The target is a DUF6876 domain-containing protein from Chroococcidiopsis.

Target sequence: MNDCQTTELTRELLAQFRGTTLFYPHPSQHFLCTEGVCYLVEKSSAQWLLDAIASYQPFLRKDPYLRHCQHWQLTVDIDRSAKLMCAKGFINAAVVEKIERTDFPLSELELYLVDGILQLSTEYCCT

Starting minibinder sequence: SLLLEAKIYFDPKIGGWWAVLEYKREGREVILFLDAKSKKEAERLAEEVKKKVKVKRYEIIEVN

Backbone model:
């Protein structure tokens, strides 16, 4: 037990979130967030990530599939540069955002936006 | 100022058109890949992005 009470975000902590019936609106009104996503934002100061995802929604929802289901991936390189990508099919992307620098604590994060609900990969139910 | 580049082209692999838009803001480079069923619709999508991103200058480059 130490003087620092701040818990760093880890994949193990995120994995505790397996889905929920409690949802919280994003200020843009484009989607709701799960408890897991809210935890992620608080622990990693990642409101910018949600805001970025929200900013693309007016363009993405014109595609019938992306209106229904979006797969988002954030990857962070050793030099602290990052790439935010929204998948389009199996091999293409709908959005590629190259980020010059970020303090995001994980090297990789996946989020799913399904029927207006943004959720962690561990909360996504595909069966 | 932000620089927006829009490339509009037909893709035979999907049988449709792309509007591929590239712009920069606040330390970020964004590329959007918006598909459409016609060239006219692809051009409309590019104009819509221009308005919503509020870029001051942009150039549309037609590619085949």
């Amino acid at each position: 037990m130490n003087d620092c009470q701040t818990t760093e975000l880890t994949r193990e902590l995120l994995a505790q979130f397996r889905g929920t019936t409690l949802f919280y609106p994003h200020p843009s009104q484009h989607f709701l967030c799960t408890e897991g996503v809210c935890y992620l934002v608080e622990k990693s100061s990642a409101q910018w990530l949600l805001d970025a995802i929200a900013s693309y929604q007016p363009f993405l929802r014109k595609d019938p599939y992306l209106r229904h289901c979006q797969h988002w991936q954030l990857t962070v390189d050793i030099d602290r540069s990052a790439k935010l990508m929204c998948a389009k099919g199996f091999i293409n992307a709908a959005v590629v955002e190259k980020i010059e620098r970020t303090d995001f604590p994980l090297s990789e994060l996946e989020l799913y936006l399904v029927d207006g609900i943004l959720q962690l990969s561990t909360e996504y139910c595909c069966t | 100022s932000l620089l927006l580049e829009a490339k509009i082209y037909f893709d035979p692999k999907i049988g449709g058109w792309w509007a591929v838009l590239e712009y920069k803001r606040e330390g970020r480079e964004v590329i959007l890949f918006l598909d459409a069923k016609s060239k006219k619709e692809a051009e409309r999508l590019a104009e819509e992005v221009k308005k919503k991103v509020k870029v001051k200058r942009y150039e549309i480059i037609e590619v085949n």

All the structures and binding outcomes here are computed predictions, and none has been measured.

When the binder mutations p.Arg25Lys/p.Val49Tyr are modeled, the complex is destabilized. In the starting design, the binder's Val49, on its second helix, rests against the target's Phe59, while Arg25, on its first strand, grazes the target's Ser55. The variant cannot be placed reliably. Tyrosine may be too bulky beside that phenylalanine, but either mutation could be responsible.

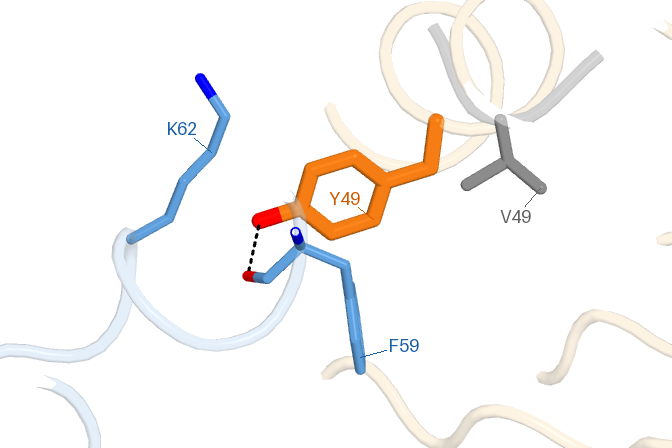
Binder mutation p.Val49Tyr near target Phe59 and Lys62, with the old side chain gray, the new one orange and target residues blue. Only one of the repeated predictions is pictured each time, with dashes for its possible hydrogen bonds; a bond that most other predictions lack is treated as absent in the text.

Next comes p.Phe10Arg/p.Lys50Leu/p.Lys52Arg. Predicted outcome: a large gain of affinity. Binder positions 10 and 50 make no lasting target contact before or after, and on the second helix Arg52 lies against the target's Pro58 and Phe59, as lysine did. Arginine's flat tip may suit those rings, though the unchanged contacts don't explain the gain. This variant becomes the parent, the design on which further mutations are made.

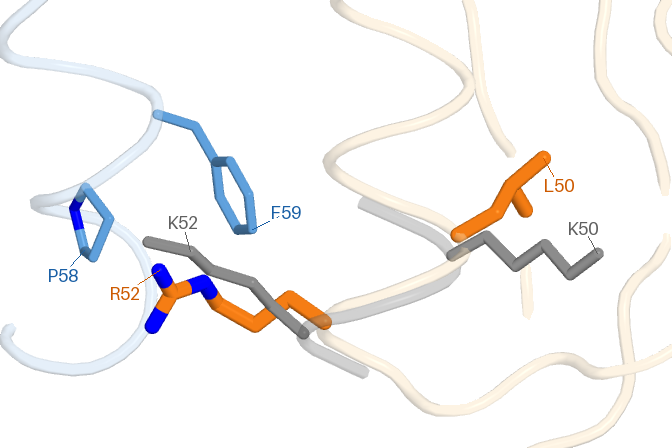
Binder mutations p.Lys52Arg/p.Lys50Leu, with target Pro58 and Phe59.

If I had to sum up the prediction for p.Arg28Lys/p.Leu45His, it'd be much worse. The parent's Arg28, on the second strand, forms a salt bridge with target Glu97, and its helical Leu45 leans on target Lys62. No dependable binding arrangement emerges for the variant. Lysine keeps the charge but offers fewer hydrogen bonds than arginine, and histidine is more polar than leucine, so both are plausible liabilities.

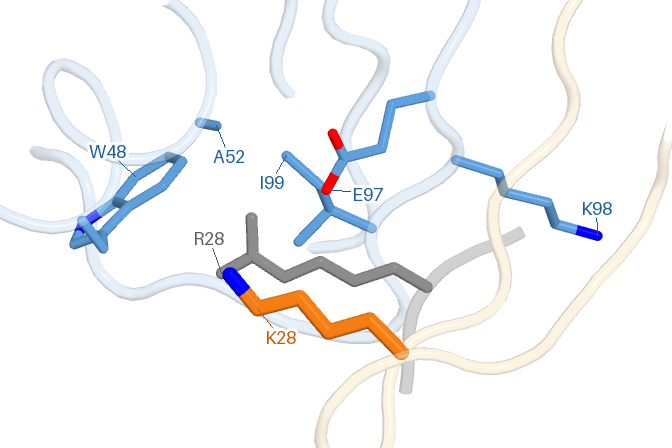
Binder mutation p.Arg28Lys, with target Trp48, Glu97 and Ile99.

The p.Asp35Asn/p.Glu48Lys variant's predicted affinity is roughly maintained. Binder Asp35 pairs with target Lys88 but sits near the negative target Asp63. Asparagine removes both the attraction and the repulsion, which may offset each other. The binder also loses Glu48's salt bridge to target Lys62 and Trp18's contact with target Lys88, at little apparent net cost. The parent stays.

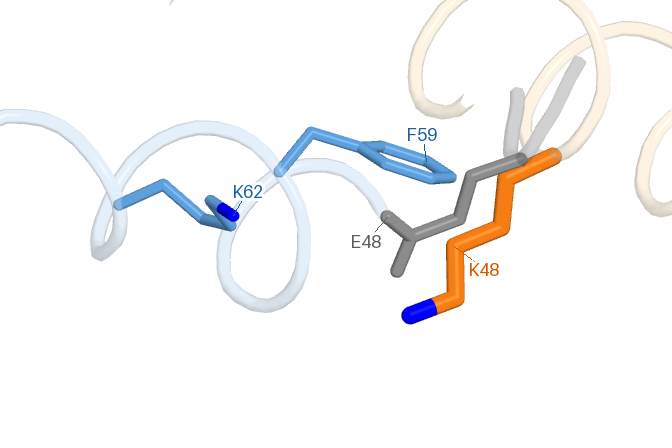
Binder mutation p.Glu48Lys, with target Phe59 and Lys62.

The p.Arg28Tyr/p.Ile31Val form is predicted to grip the target far less tightly. Its position on the target is uncertain, so the parent supplies the clues. Binder Ile31 bonds to target Val96 through its backbone, which valine could also do, whereas tyrosine cannot reproduce binder Arg28's salt bridge to target Glu97. That makes the lost charge a suspect, although this step doesn't isolate it.

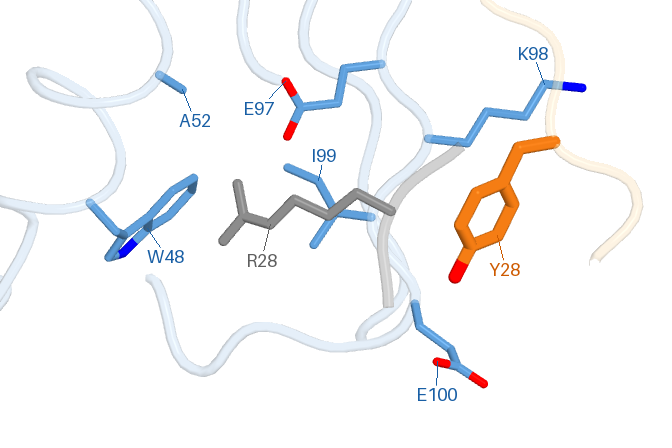
Binder mutation p.Arg28Tyr laid onto the parent's pose, with target Trp48, Glu97 and Ile99.

When p.Val53Ile is modeled, the complex is strongly destabilized. Binder Val53 sits in a loop just past the second helix and has no consistent contact with the target, yet one extra carbon leaves the binder without a convincing fit. The contacts don't explain this, though the larger side chain might disturb the binder's own fold.

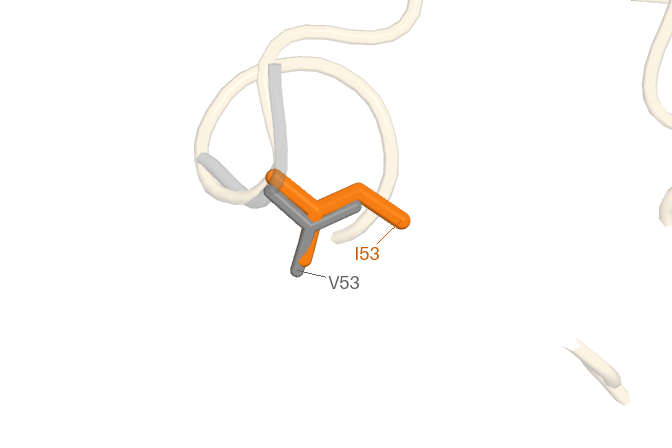
Binder mutation p.Val53Ile, with no target residue close enough to draw.

The next step is p.Leu4Ile. Predicted outcome: essentially no change in affinity. Position 4 is on the binder's first helix, where neither side chain engages the target steadily. Exchanging two hydrophobic residues of equal size seems harmless here, and the parent keeps its leucine.

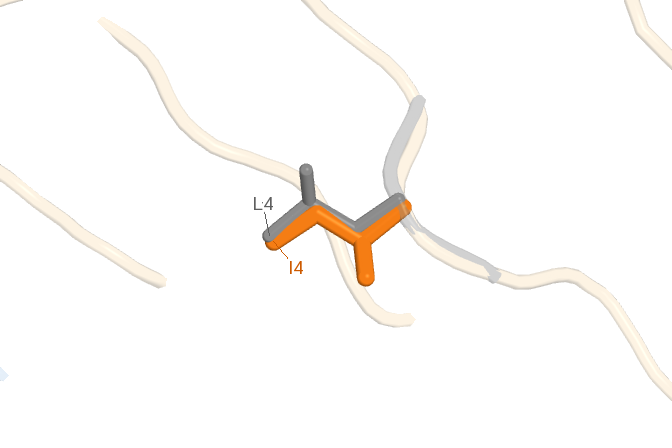
Binder mutation p.Leu4Ile, with no target residue near enough to show.

In a word, the prediction for p.Glu29Val is better. This position on the binder's second strand makes a backbone hydrogen bond to target Lys98 with either side chain, so no new contact accounts for the improvement. Valine branches close to the backbone and favors a strand conformation, which may help hold this segment ready to pair with the target's strand. The mutation joins the parent.

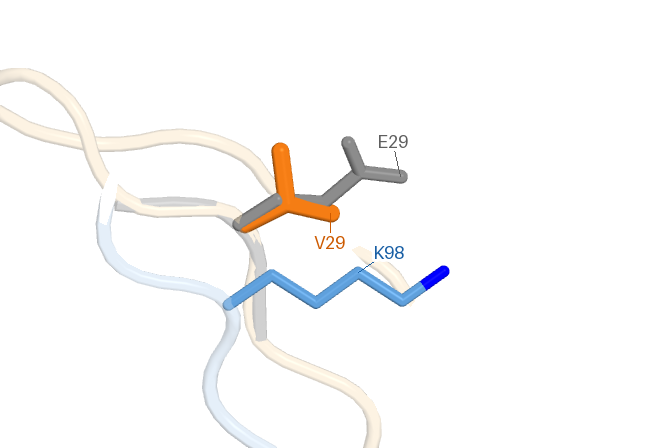
Binder mutation p.Glu29Val, with target Lys98.

The p.Arg25Leu/p.Arg28Tyr variant's computed affinity decreases sharply. In the parent, Arg25 brushes target Ser55, Tyr56 and Glu97, while Arg28 lies against target Ile99 and forms the salt bridge to target Glu97. The variant has no trustworthy placement. Removing two positive charges near the same glutamate probably spoils the electrostatic match, in line with the earlier loss involving tyrosine at binder position 28.

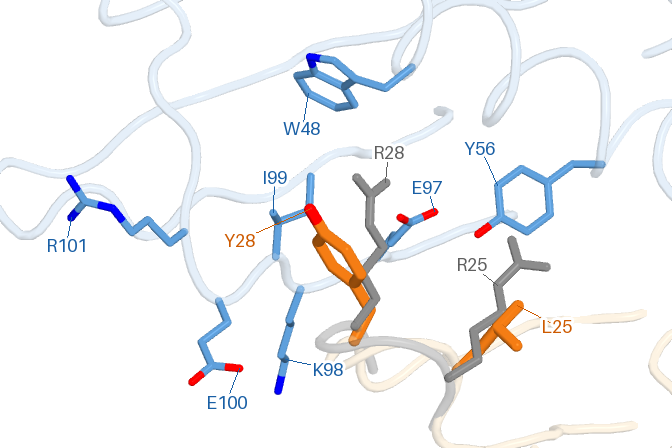
Binder mutations p.Arg25Leu/p.Arg28Tyr laid onto the parent's pose, with target Tyr56, Glu97 and Ile99.

With p.Phe33Tyr/p.Leu34Ile/p.Leu45Pro, the binder is expected to hold the target much more loosely. On the parent's second strand, Phe33 meets target Ala94 through both packing and a backbone hydrogen bond, and Leu34 just reaches target Phe59. How the variant would sit is unclear. Proline lacks the backbone hydrogen a helix needs, so it could distort the binder where Leu45 met target Lys62, but the strand mutations may contribute too.

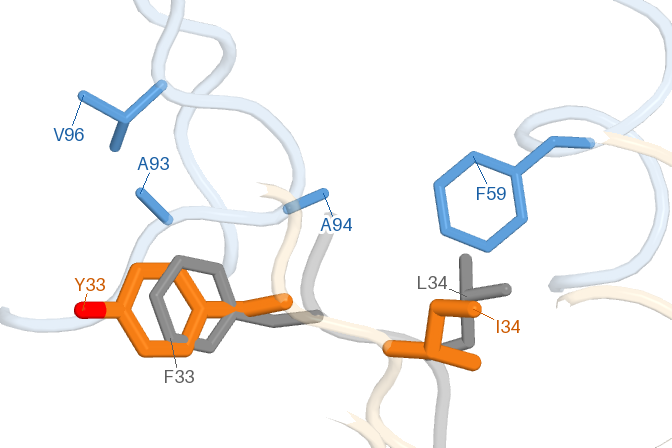
Binder mutations p.Phe33Tyr/p.Leu34Ile, with target Phe59, Ala93, Ala94 and Val96.

When p.Ile31Leu/p.Arg44Lys is modeled, the complex is about as stable as before. Binder Leu31 keeps the backbone bond to target Val96 and adds side-chain contact with it. On the binder's second helix, Arg44 sits near the similarly charged target Lys62, whereas Lys44 has no regular partner. Both changes look helpful on paper, yet together they bring no clear benefit, and neither is kept.

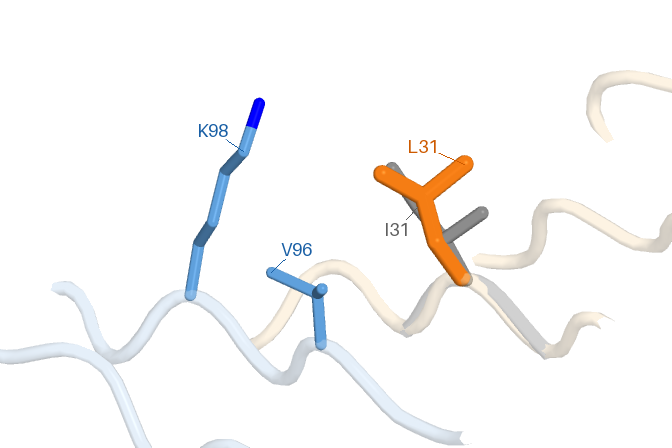
Binder mutation p.Ile31Leu, with target Val96 and Lys98.

Now for p.Trp18Tyr/p.Val49Lys. Predicted outcome: a large loss of affinity. The parent's Trp18, on the first strand, rests against target Lys88, and its Val49 against target Phe59. The variant settles into no reliable arrangement. Tyrosine offers a smaller ring surface, and lysine puts a charge into a hydrophobic contact. Either could hurt, though this is the second loss involving a replacement of binder Val49.

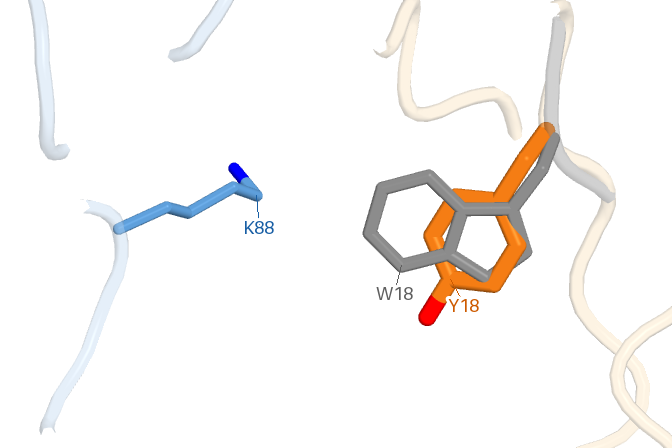
Binder mutation p.Trp18Tyr laid onto the parent's pose, with target Lys88.

Summed up briefly, p.Ile31Trp/p.Val49Ile is predicted to be far worse. Both binder positions keep their contacts, 31 with the backbone of target Val96 and 49 with target Phe59, but the surroundings shift. Binder Leu32 and Phe33 gain contacts with target Phe59 and Lys88, respectively, while binder Trp18 leaves that lysine and binder Arg28 stops packing against target Glu97 and Ile99. Added bulk at one or both sites may nudge the binder into a poorer fit.

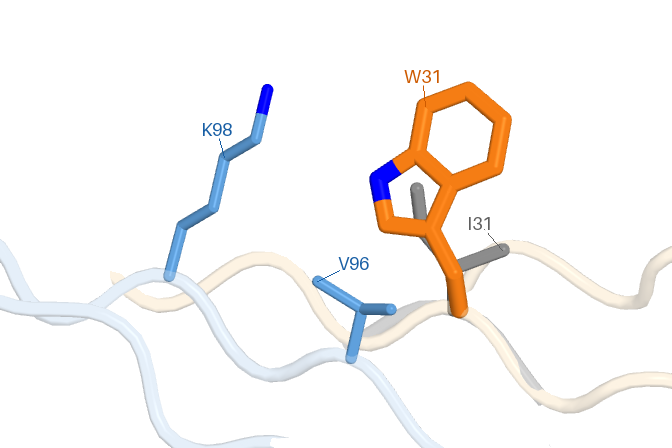
Binder mutation p.Ile31Trp, with target Val96 and Lys98.

The p.Phe33Glu/p.Leu45Glu variant's predicted affinity falls steeply. Two hydrophobic binder residues become acids: Phe33, which covers target Ala94, and Leu45, which touches target Lys62. A glutamate might in principle pair with that lysine, but no credible complex emerges to support the idea. More likely, the lost nonpolar surface and the cost of burying charge outweigh any attraction.

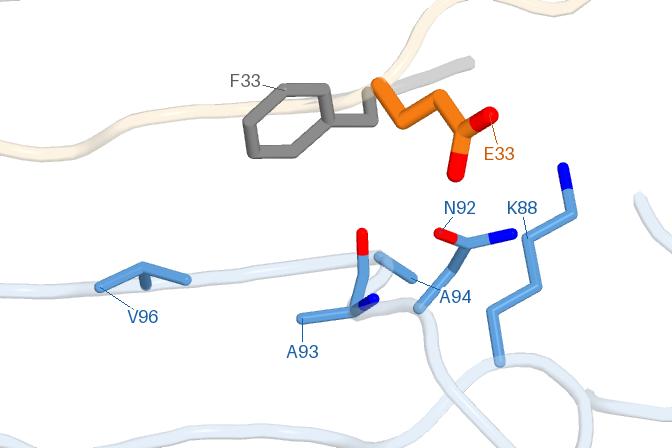
Binder mutation p.Phe33Glu, with target Lys88, Ala93, Ala94 and Val96.

The p.Tyr23Phe/p.Arg25Val/p.Val30Ala form has a much weaker predicted grip. In the parent, all three residues gather around target Tyr56. Binder Tyr23 and Arg25 touch it lightly, while Val30 presses against both it and target Glu97. Every replacement is smaller, so together they may leave this patch poorly covered. With the variant's placement unresolved, that remains an inference.

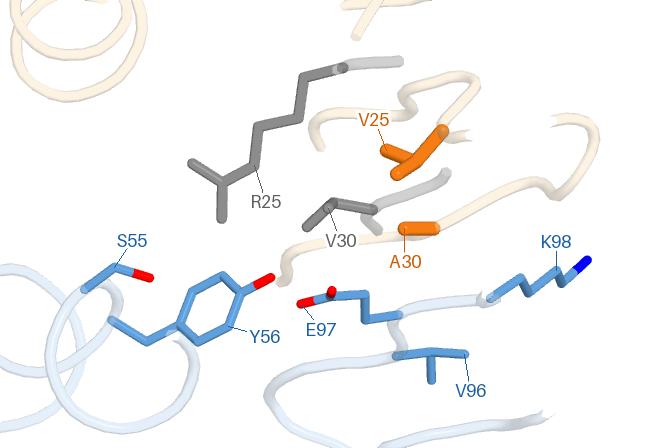
Binder mutations p.Arg25Val/p.Val30Ala laid onto the parent's pose, with target Ser55, Tyr56 and Glu97.

When p.Leu4Ile/p.Ile8Arg is modeled, the complex is greatly stabilized. Neither position, both on the binder's first helix, contacts the target steadily before or after, but their neighbors now do. Binder Tyr9 gains a backbone hydrogen bond with target Ala93 and packs against target Val96, and binder Arg10 bonds to that alanine's backbone. In exchange, binder Trp18, Gly27 and Leu32 lose their contacts with target Lys88, Glu100 and Tyr56, respectively.

Since p.Leu4Ile alone was neutral in an earlier parent, Arg8 is the likelier cause. Swapping a hydrophobic side chain for one that prefers water may rearrange this stretch and present its backbone to the target. Both mutations are carried forward.

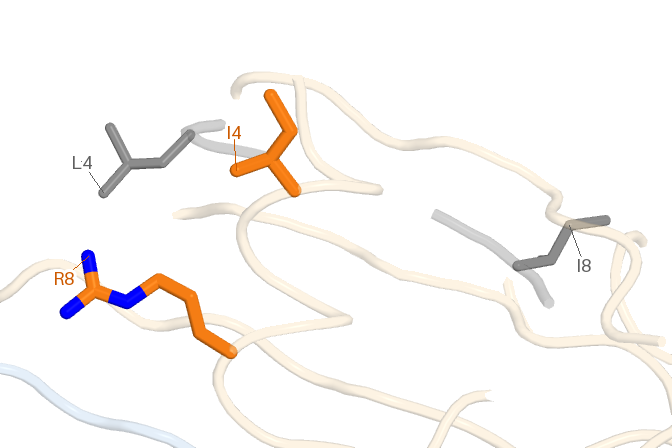
Binder mutations p.Leu4Ile/p.Ile8Arg, with the old binder laid onto the new pose and no target residue close enough to draw.

Next is p.Ile31Trp on its own. Predicted outcome: little change in affinity. Binder Trp31 retains the backbone bond to target Val96 and spreads its ring over target Val96 and Lys98, while binder Arg25 loses contact with target Ala52. The parent is unchanged. This tolerance suggests that p.Val49Ile drove the earlier loss when the two were combined, although the parent was different then.

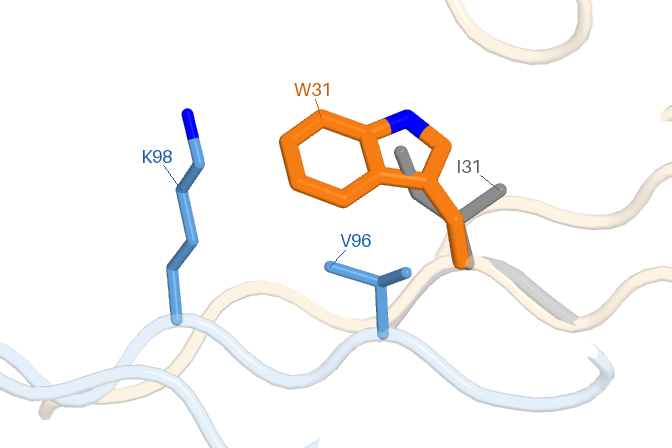
Binder mutation p.Ile31Trp, with target Val96 and Lys98.

My short summary of the prediction for p.Asp11Glu/p.Phe33Tyr/p.Arg52Leu is much worse. In a binder loop, Glu11 keeps aspartate's backbone hydrogen bond to target Asn92 and adds contact with target Ile91. Binder Tyr33 preserves phenylalanine's contacts with target Ala93, Ala94 and Val96. Binder Leu52 still reaches target Phe59 but no longer Pro58. That shorter reach could matter, as could tyrosine's hydroxyl beside a nonpolar patch, but this step cannot separate the three mutations.

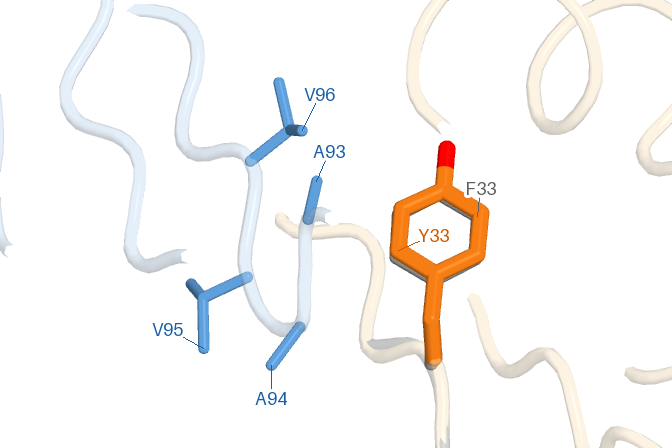
Binder mutation p.Phe33Tyr, with target Ala93, Ala94, Val95 and Val96.

The best design overall carries p.Leu4Ile/p.Ile8Arg/p.Phe10Arg/p.Glu29Val/p.Lys50Leu/p.Lys52Arg. It is predicted to bind far better than the starting design, and its interface is modeled with confidence.

Final sequence: SLLIEAKRYRDPKIGGWWAVLEYKREGRVVILFLDAKSKKEAERLAEEVLKRVKVKRYEIIEVN

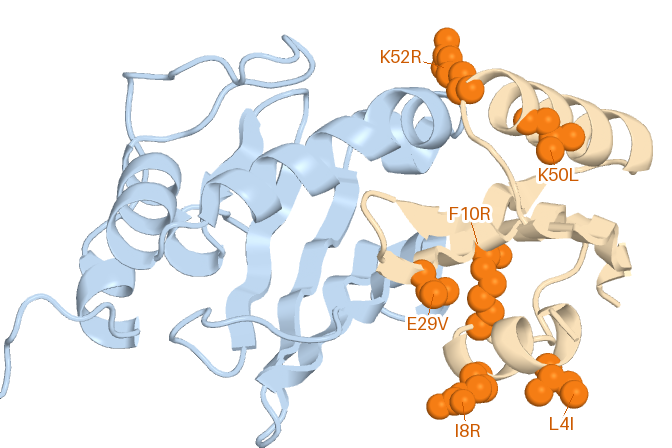
The whole final complex, with the target pale blue, the binder pale orange and side chains that differ from the start as orange spheres.

For this target, the predictions favor a binder that pairs backbone to backbone with the strand running through target Ala93 to Lys98. Binder positions 29, 31 and 33 make that pairing, and positions 9 to 11 add hydrogen bonds at target Asn92 and Ala93. Valine is preferred to glutamate at binder position 29, position 31 accepts isoleucine, leucine or tryptophan, and position 33 is safest as phenylalanine.

Beside the strand, the predictions favor arginines at binder positions 25 and 28 for target Glu97, and binder Val30 against target Tyr56. Target Phe59 is covered by binder Leu32, a compact Val49 and a long Arg52 that also reaches target Pro58, while binder Leu45 lies along target Lys62.

The changes to avoid appear to be replacing binder Arg28, enlarging Val49, shrinking the residues around target Tyr56, and putting polar residues or proline at binder position 45, though most of that evidence comes from combined mutations. Binder residues with no steady target contact matter as well: Arg8 accompanies a large predicted gain, while isoleucine at position 53 is enough for a large predicted loss.